A minibinder and its variants against a bacterial SpoVT-AbrB domain-containing protein

Our starting design was a minibinder of 76 residues, modelled with its third strand running alongside a strand of the target and its first helix lying against the neighbouring surface. The target was a SpoVT-AbrB domain-containing protein from bacteria. Nothing here rests on a binding measurement: every structure and outcome was computed.

The target's sequence: MSTLTIKNTRTKVSPGGVITLPVSARKALGMKPKTGSRVTVAVKGDVVLLAPATADGGFRVSPSGQMEVRGDALKVLEGGKERHFYFELDDESHTVALHPWG

The starting binder's sequence: SREFRRDLEDLTTVLSEEMGMPEADARRIARAALEYVIANGATFRVTFVSPEAIIRVALRFEGGFWILEVSRTDLQ

This is the structural model for those sequences.
Amino acid sequence: MSTLTIKNTRTKVSPGGVITLPVSARKALGMKPKTGSRVTVAVKGDVVLLAPATADGGFRVSPSGQMEVRGDALKVLEGGKERHFYFELDDESHTVALHPWG
Amino acid sequence: SREFRRDLEDLTTVLSEEMGMPEADARRIARAALEYVIANGATFRVTFVSPEAIIRVALRFEGGFWILEVSRTDLQ
């Protein structure tokens, strides 16, 4: 099983702290297509780590993949050049890491 | 193998659904990229050009991980 890193030049955190999880990231997190879900958000060093939330916990992800990032997690992503970041998908652990890029 | 088919589906999804490449082209490029990198241990690069956009794709395998770099330049 391979981890897939996706570096897309269009991937930025908005000034309001919104990101969009692409279909591939939602799939790695175990989300069904076009269905909202919830994720946990953790900061580990200079990386933001997302994992599935199992109940009423975590942060909302819309059916289109939009989610809000706040606090320390937002600070991490704002560290990328022009707010760019990239995704690292781990299908085995069902996690997605967000890396500031640049 | 099952791993190859999963990787092929994942890359096809990125190229088609996220970058907007036609599904057949996305699948063809994803397969070519995986086969090239597996066979040669080198970076696969391609530029896909259409009337709507230029999509640049690079794939490599490094330290046990696939790294995909993509960009899209809109032409309209």
């Amino acid at each position: 099983m391979s981890t897939l890193t996706i570096k897309n030049t269009r991937t930025k955190v908005s000034p309001g702290g919104v990101i969009t999880l692409p279909v591939s990231a939602r799939k790695a997190l175990g989300m069904k297509p076009k269905t909202g879900s919830r994720v946990t958000v953790a900061v580990k060093g200079d990386v933001v780590l997302l994992a599935p939330a199992t109940a009423d916990g975590g942060f909302r992800v819309s059916p289109s993949g939009q989610m809000e990032v706040r606090g320390d997690a937002l600070k991490v992503l704002e560290g990328g050049k022009e707010r760019h970041f990239y995704f690292e998908l781990d299908d085995e652990s069902h996690t997605v890491a967000l890396h500031p890029w640049g | 193998s099952r791993e190859f088919r999963r990787d092929l589906e994942d890359l096809t999804t990125v190229l088609s659904e996220e970058m907007g490449m036609p599904e057949a082209d996305a699948r063809r490029i994803a397969r070519a990229a995986l086969e090239y990198v597996i066979a040669n241990g080198a970076t696969f690069r391609v530029t896909f050009v259409s009337p709507e956009a230029i999509i640049r794709v690079a794939l490599r395998f490094e330290g046990g991980f696939w790294i995909l770099e993509v960009s899209r330049t809109d032409l309209q």

Along the strand, the binder's W66, L68 and V70 made backbone hydrogen bonds with the target's T5, K7 and T9, and the binder's D74 formed a salt bridge with the target's R10. From the helix, the binder's L11, T13 and V14 rested on the target's L4, V23 and I6 respectively, while its E18 met the target's P22 and S24. Like charges also came together, with the binder's D10, R60 and R72 near the target's D91, K7 and R10. Each variant was made from the best design so far, the incumbent, and compared with it.

1. Variant D74A was predicted to lower affinity sharply. On the binder's third strand, D74 had paired with the target's R10, and with alanine there the binder could not be placed with confidence. Alanine has neither charge nor a polar group, so it may have been a poor neighbour for arginine, though that did not establish a need for the salt bridge itself. The start remained the incumbent.

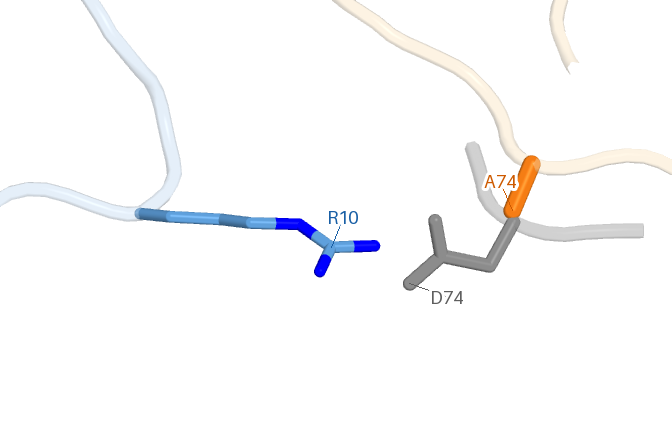
The binder's D74A change beside the target's R10, with the old side chain in gray, the new one in orange and the target residue in blue. Throughout, dashed lines are the polar contacts of just the one model drawn; the text goes by what most predictions agree on, which may be fewer bonds.

2. For V70W, predicted affinity went far down. The binder's V70 had rested against the target's N8 while its backbone bonded to the target's K7 and T9. The variant gave no reliable pose, plausibly because a bulky indole could not fit where a small, strand-favoring valine had brought the backbones together.

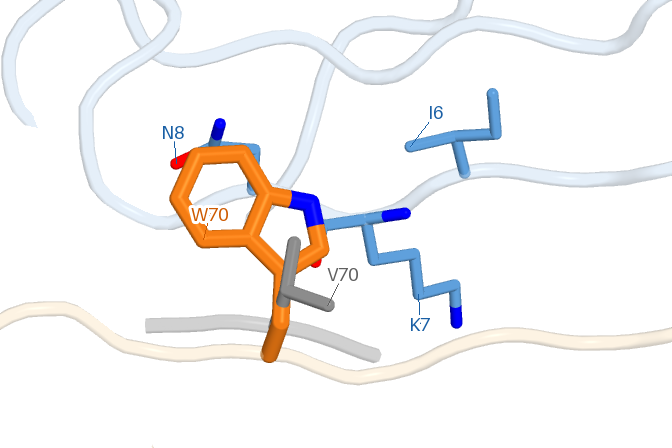
V70W, laid onto the earlier design's pose, with the target's I6, K7 and N8.

3. The thing to know about E18V is that it greatly weakened the modelled interaction. From the binder's first helix, E18 had leaned on the target's P22 and hydrogen-bonded to both the backbone and the side chain of the target's S24. Valine's side chain cannot accept hydrogen bonds, which probably explains why no convincing complex emerged.

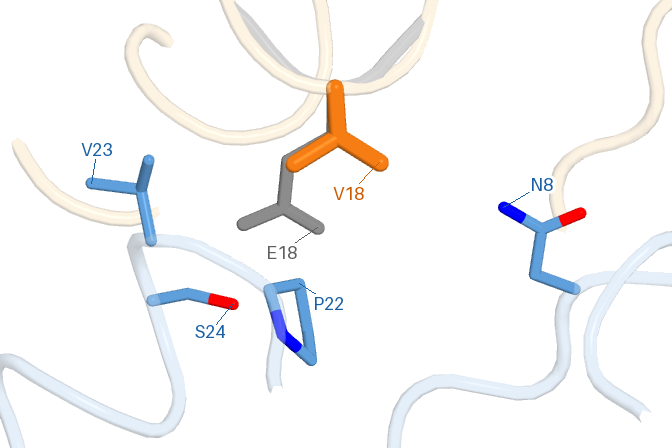
E18V, superimposed on the earlier design's pose, with the target's N8, P22, V23 and S24.

4. With W66F applied, binding was expected to be much reduced. The binder's W66, on the third strand, had paired its backbone with the target's T5, and phenylalanine left the binder's placement uncertain. That contact does not explain the loss, since phenylalanine offers the same backbone. Perhaps the larger ring helped support the interface or the binder's own fold.

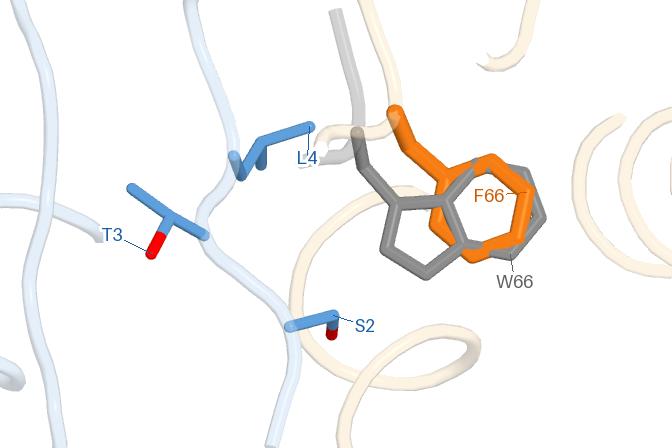
W66F with the target's S2, T3 and L4.

5. Variant I67N came out as strongly affinity-lowering in the prediction. The binder's I67, on the same strand, had packed against the target's T5, whereas asparagine only grazed the target's T5 and K7. A short polar side chain with little preference for strands seemed a poor way to cover the threonine.

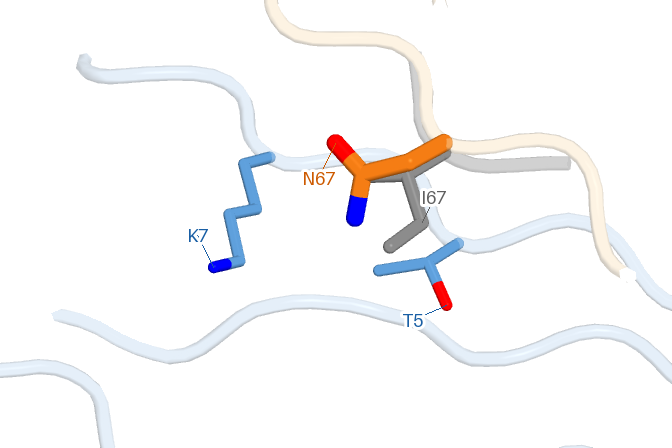
I67N with the target's T5 and K7.

6. For I67E, computed affinity stayed about flat. Glutamate kept the packing that isoleucine had made on the target's T5, and also lay against the target's K7 and formed a salt bridge with it. The binder's R60 no longer sat close to that lysine. These gains may simply have offset the loss of a hydrophobic, strand-favoring residue, and the change was not carried forward.

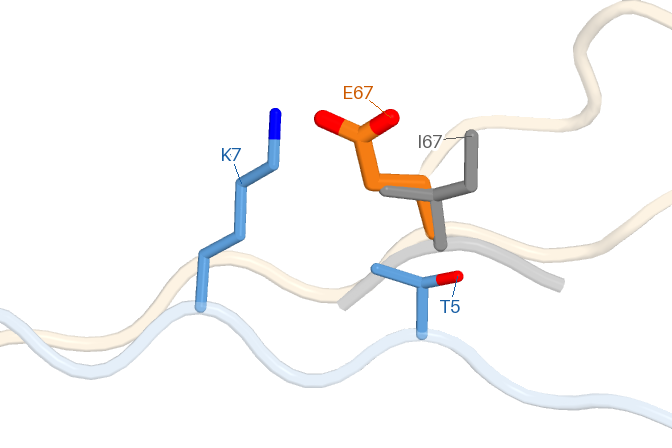
I67E with the target's T5 and K7.

7. What R6I did was weaken the predicted interaction severely. The binder's R6, in the first helix, had only brushed the target's M1 and D91, yet isoleucine left no trustworthy pose. Such faint contacts do not account for so large an effect, although a longer-range attraction to the acidic D91 is one possibility.

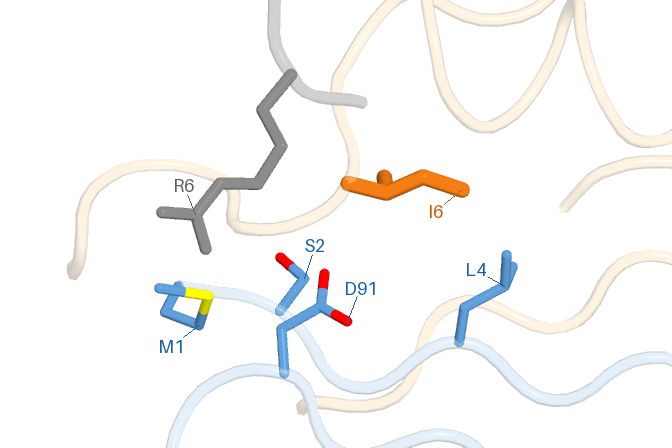
R6I, laid onto the earlier design's pose, with the target's M1, S2, L4 and D91.

8. With V37A applied, modelled binding was roughly maintained. This position lay in the binder's second helix, where neither valine nor alanine kept any lasting contact with the target. Elsewhere, the binder's D7 gained a hydrogen bond to the target's S2, with no evident benefit, and the incumbent stayed.

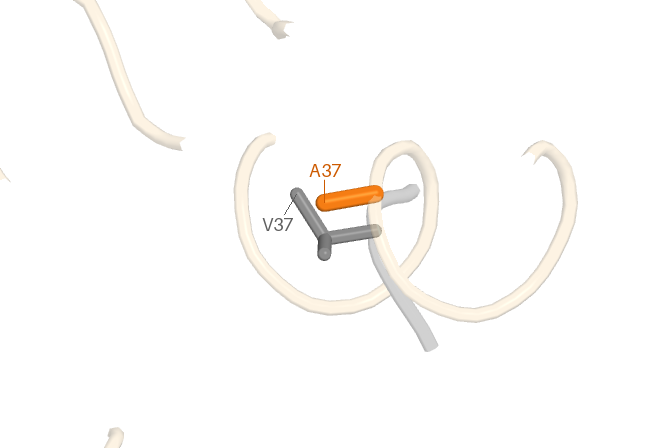
V37A, with no target residue near enough to be drawn.

9. Variant R6M was predicted to cost a great deal of affinity. Where the binder's arginine had lightly touched the target's M1 and D91, methionine gave no dependable pose. Methionine is long, flexible and comfortable in a helix, so isoleucine's branching was unlikely to be the whole problem earlier. Both changes removed a charged, hydrogen-bonding group, which was the likelier cause.

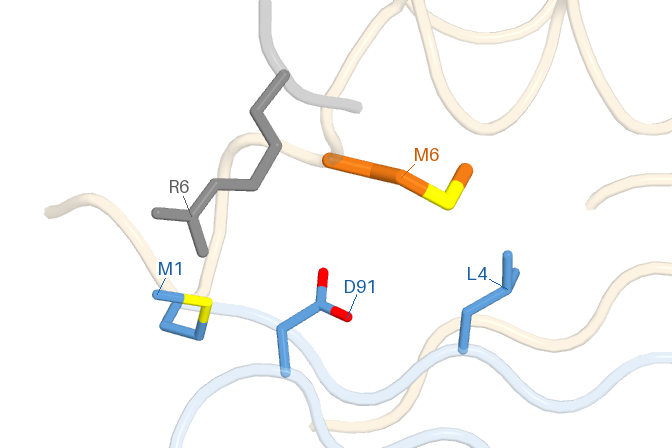
R6M, overlaid on the earlier design's pose, with the target's M1, L4 and D91.

10. For L68H, expected affinity fell steeply. The binder's L68 had sat in the middle of the strand pairing, its backbone bonded to the target's T5 and K7. With histidine, the complex could not be modelled with any assurance. A polar ring may have disturbed the hydrophobic packing that held this stretch of backbone in position.

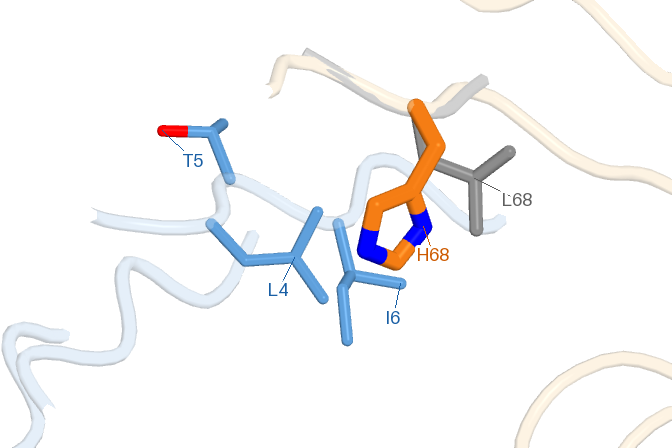
L68H, laid onto the earlier design's pose, with the target's L4, T5 and I6.

11. The point about E17Y is that it weakened the computed interaction. At this position in the binder's first helix, glutamate and tyrosine alike made only glancing contact with the target's V23. The aromatic ring therefore added no real packing, and the contacts left the decline unexplained.

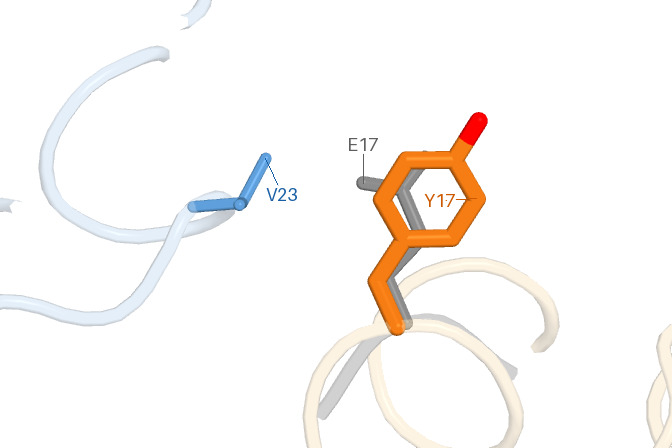
E17Y with the target's V23.

12. With I67A applied, binding was predicted to be reduced. Alanine scarcely reached the target's T5, which isoleucine had covered, and although the binder's R60 was no longer near the target's K7, that did not compensate. Taken with asparagine and glutamate, this suggested that position 67 needed enough reach to pack on T5. The start was still the incumbent.

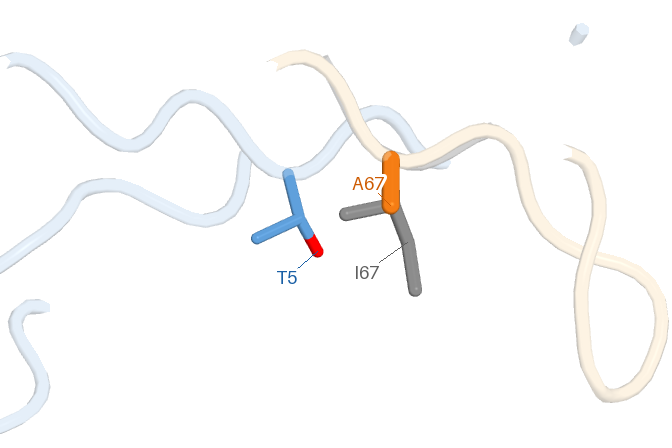
I67A with the target's T5.

13. Variant D10L was predicted to enhance affinity. In the binder's first helix, D10 had put a negative charge near the target's D91, whereas leucine settled against the target's L4 and S24. The binder's E18 also gained a hydrogen bond to the backbone of the target's V23. Relief of repulsion and new hydrophobic packing probably both helped, and this variant became the incumbent.

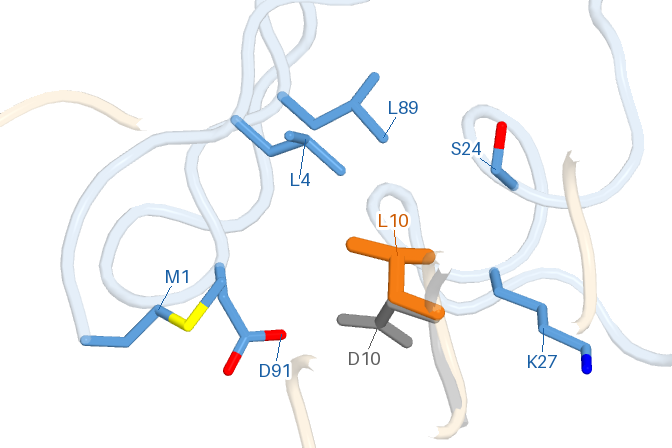
D10L with the target's M1, L4, S24, K27, L89 and D91.

14. For F65V, predicted affinity was about level with the new incumbent. On the binder's third strand, F65 had lain against the target's T3, while valine only skimmed the target's T3 and T5. The ring's contact apparently contributed little, and the change was not kept.

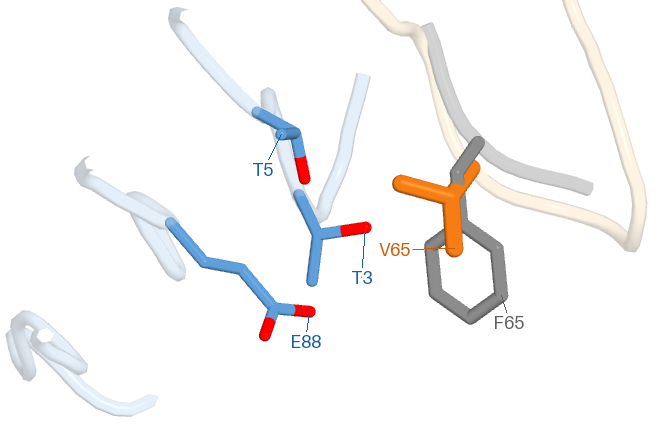
F65V with the target's T3, T5 and E88.

15. The thing to know about E18D is that it strengthened the modelled interaction. Like glutamate, aspartate rested on the target's P22 and hydrogen-bonded to the target's V23 and S24 backbone and S24 side chain. The differences lay elsewhere along the helix. The binder's R6 gained a salt bridge to the target's E92, and its T13 and E17 gained packing on the target's S24 and V23. Meanwhile its R6 and D7 lost their packing on the target's M1, as did its L10 on the target's S24. The shorter side chain may have kept the same anchor while seating the helix better. E18D joined D10L in the incumbent.

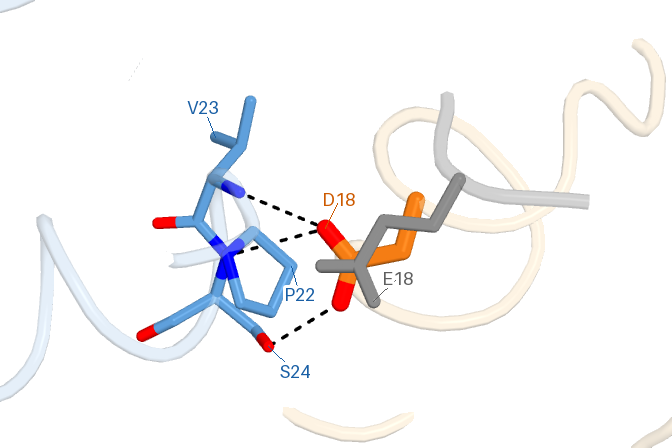
E18D with the target's P22, V23 and S24.

16. With D7M applied, binding was expected to be enhanced. The binder's D7, in the first helix, had hardly reached the target's S2, but methionine packed against the target's L4. The binder's R6 added a hydrogen bond to the target's S2 backbone and a salt bridge to the target's D91, which the binder's L10 now touched too. Methionine plausibly extended the hydrophobic patch around L4, and the change was carried forward.

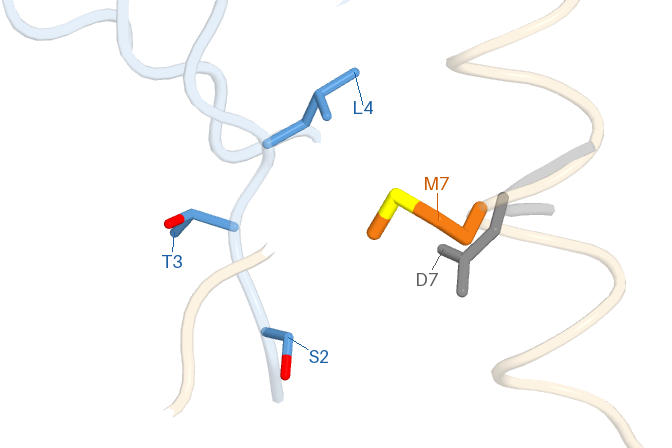
D7M with the target's S2, T3 and L4.

17. Variant G64N was computed to preserve affinity, more or less. In the binder's loop before the third strand, glycine and asparagine made the same backbone hydrogen bond to the target's S2. Asparagine can adopt many of the turn shapes that glycine does, which may explain the tolerance. The incumbent kept its glycine.

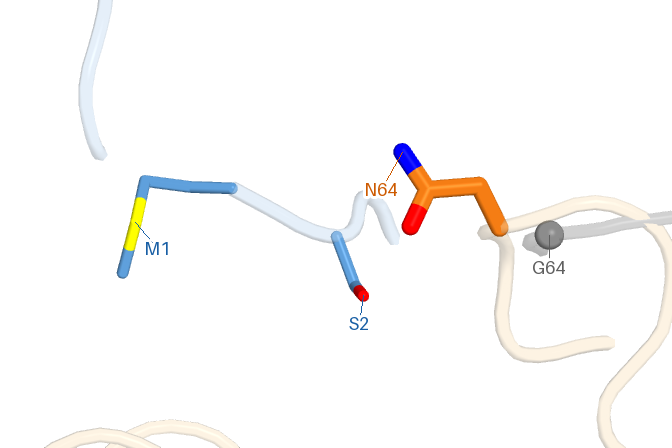
G64N with the target's M1 and S2.

18. For D74N, predicted affinity hardly moved. The salt bridge to the target's R10 gave way to a marginal contact, while the binder's E3 gained packing on the target's M1. So the charge at 74 appeared dispensable here, despite the heavy loss with alanine. Either a polar side chain was enough, or the altered helix had made the binder more forgiving; the two variants came from different incumbents, so we cannot tell. The change was not adopted.

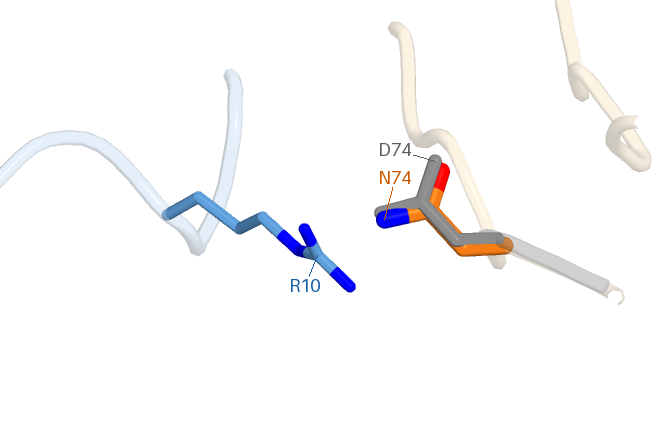
D74N with the target's R10.

The best design overall carried D7M, D10L and E18D, all in the first helix. It ranked far above the start, and its interface was predicted with confidence.

Its sequence: SREFRRMLELLTTVLSEDMGMPEADARRIARAALEYVIANGATFRVTFVSPEAIIRVALRFEGGFWILEVSRTDLQ

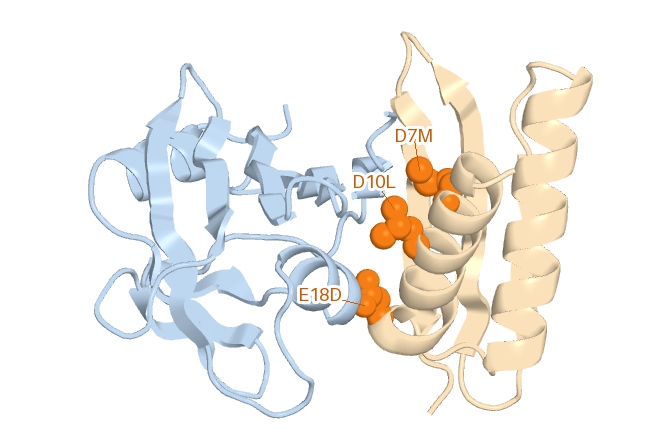
The whole final complex, with the target in pale blue, the binder in pale orange and the side chains that differ from the start as orange spheres.

So what did this target want from a binder? The predictions favored a strand paired with the target's T3 to K7 through the binder's W66, L68 and V70, with tryptophan, leucine and valine each far preferred to the one replacement tried. Binder position 67 did best with a side chain that packed on the target's T5, either isoleucine or glutamate. Position 74 was safest left polar beside the target's R10, while 37, 64 and 65 tolerated the changes tried.

On the binder's helix, the predictions favored hydrophobic side chains at 7, 10 and 11 around the target's L4, with V14 against the target's I6. They also favored arginine at 6, facing the target's D91 and E92, and a carboxylate at 18, preferably aspartate, bonding to the target's V23 and S24. They argued against an acid at binder position 10, hydrophobic replacements at 6 or 18, tyrosine at 17, and, along the strand, a smaller ring at 66, a short side chain at 67, a polar ring at 68, bulk at 70 or alanine at 74.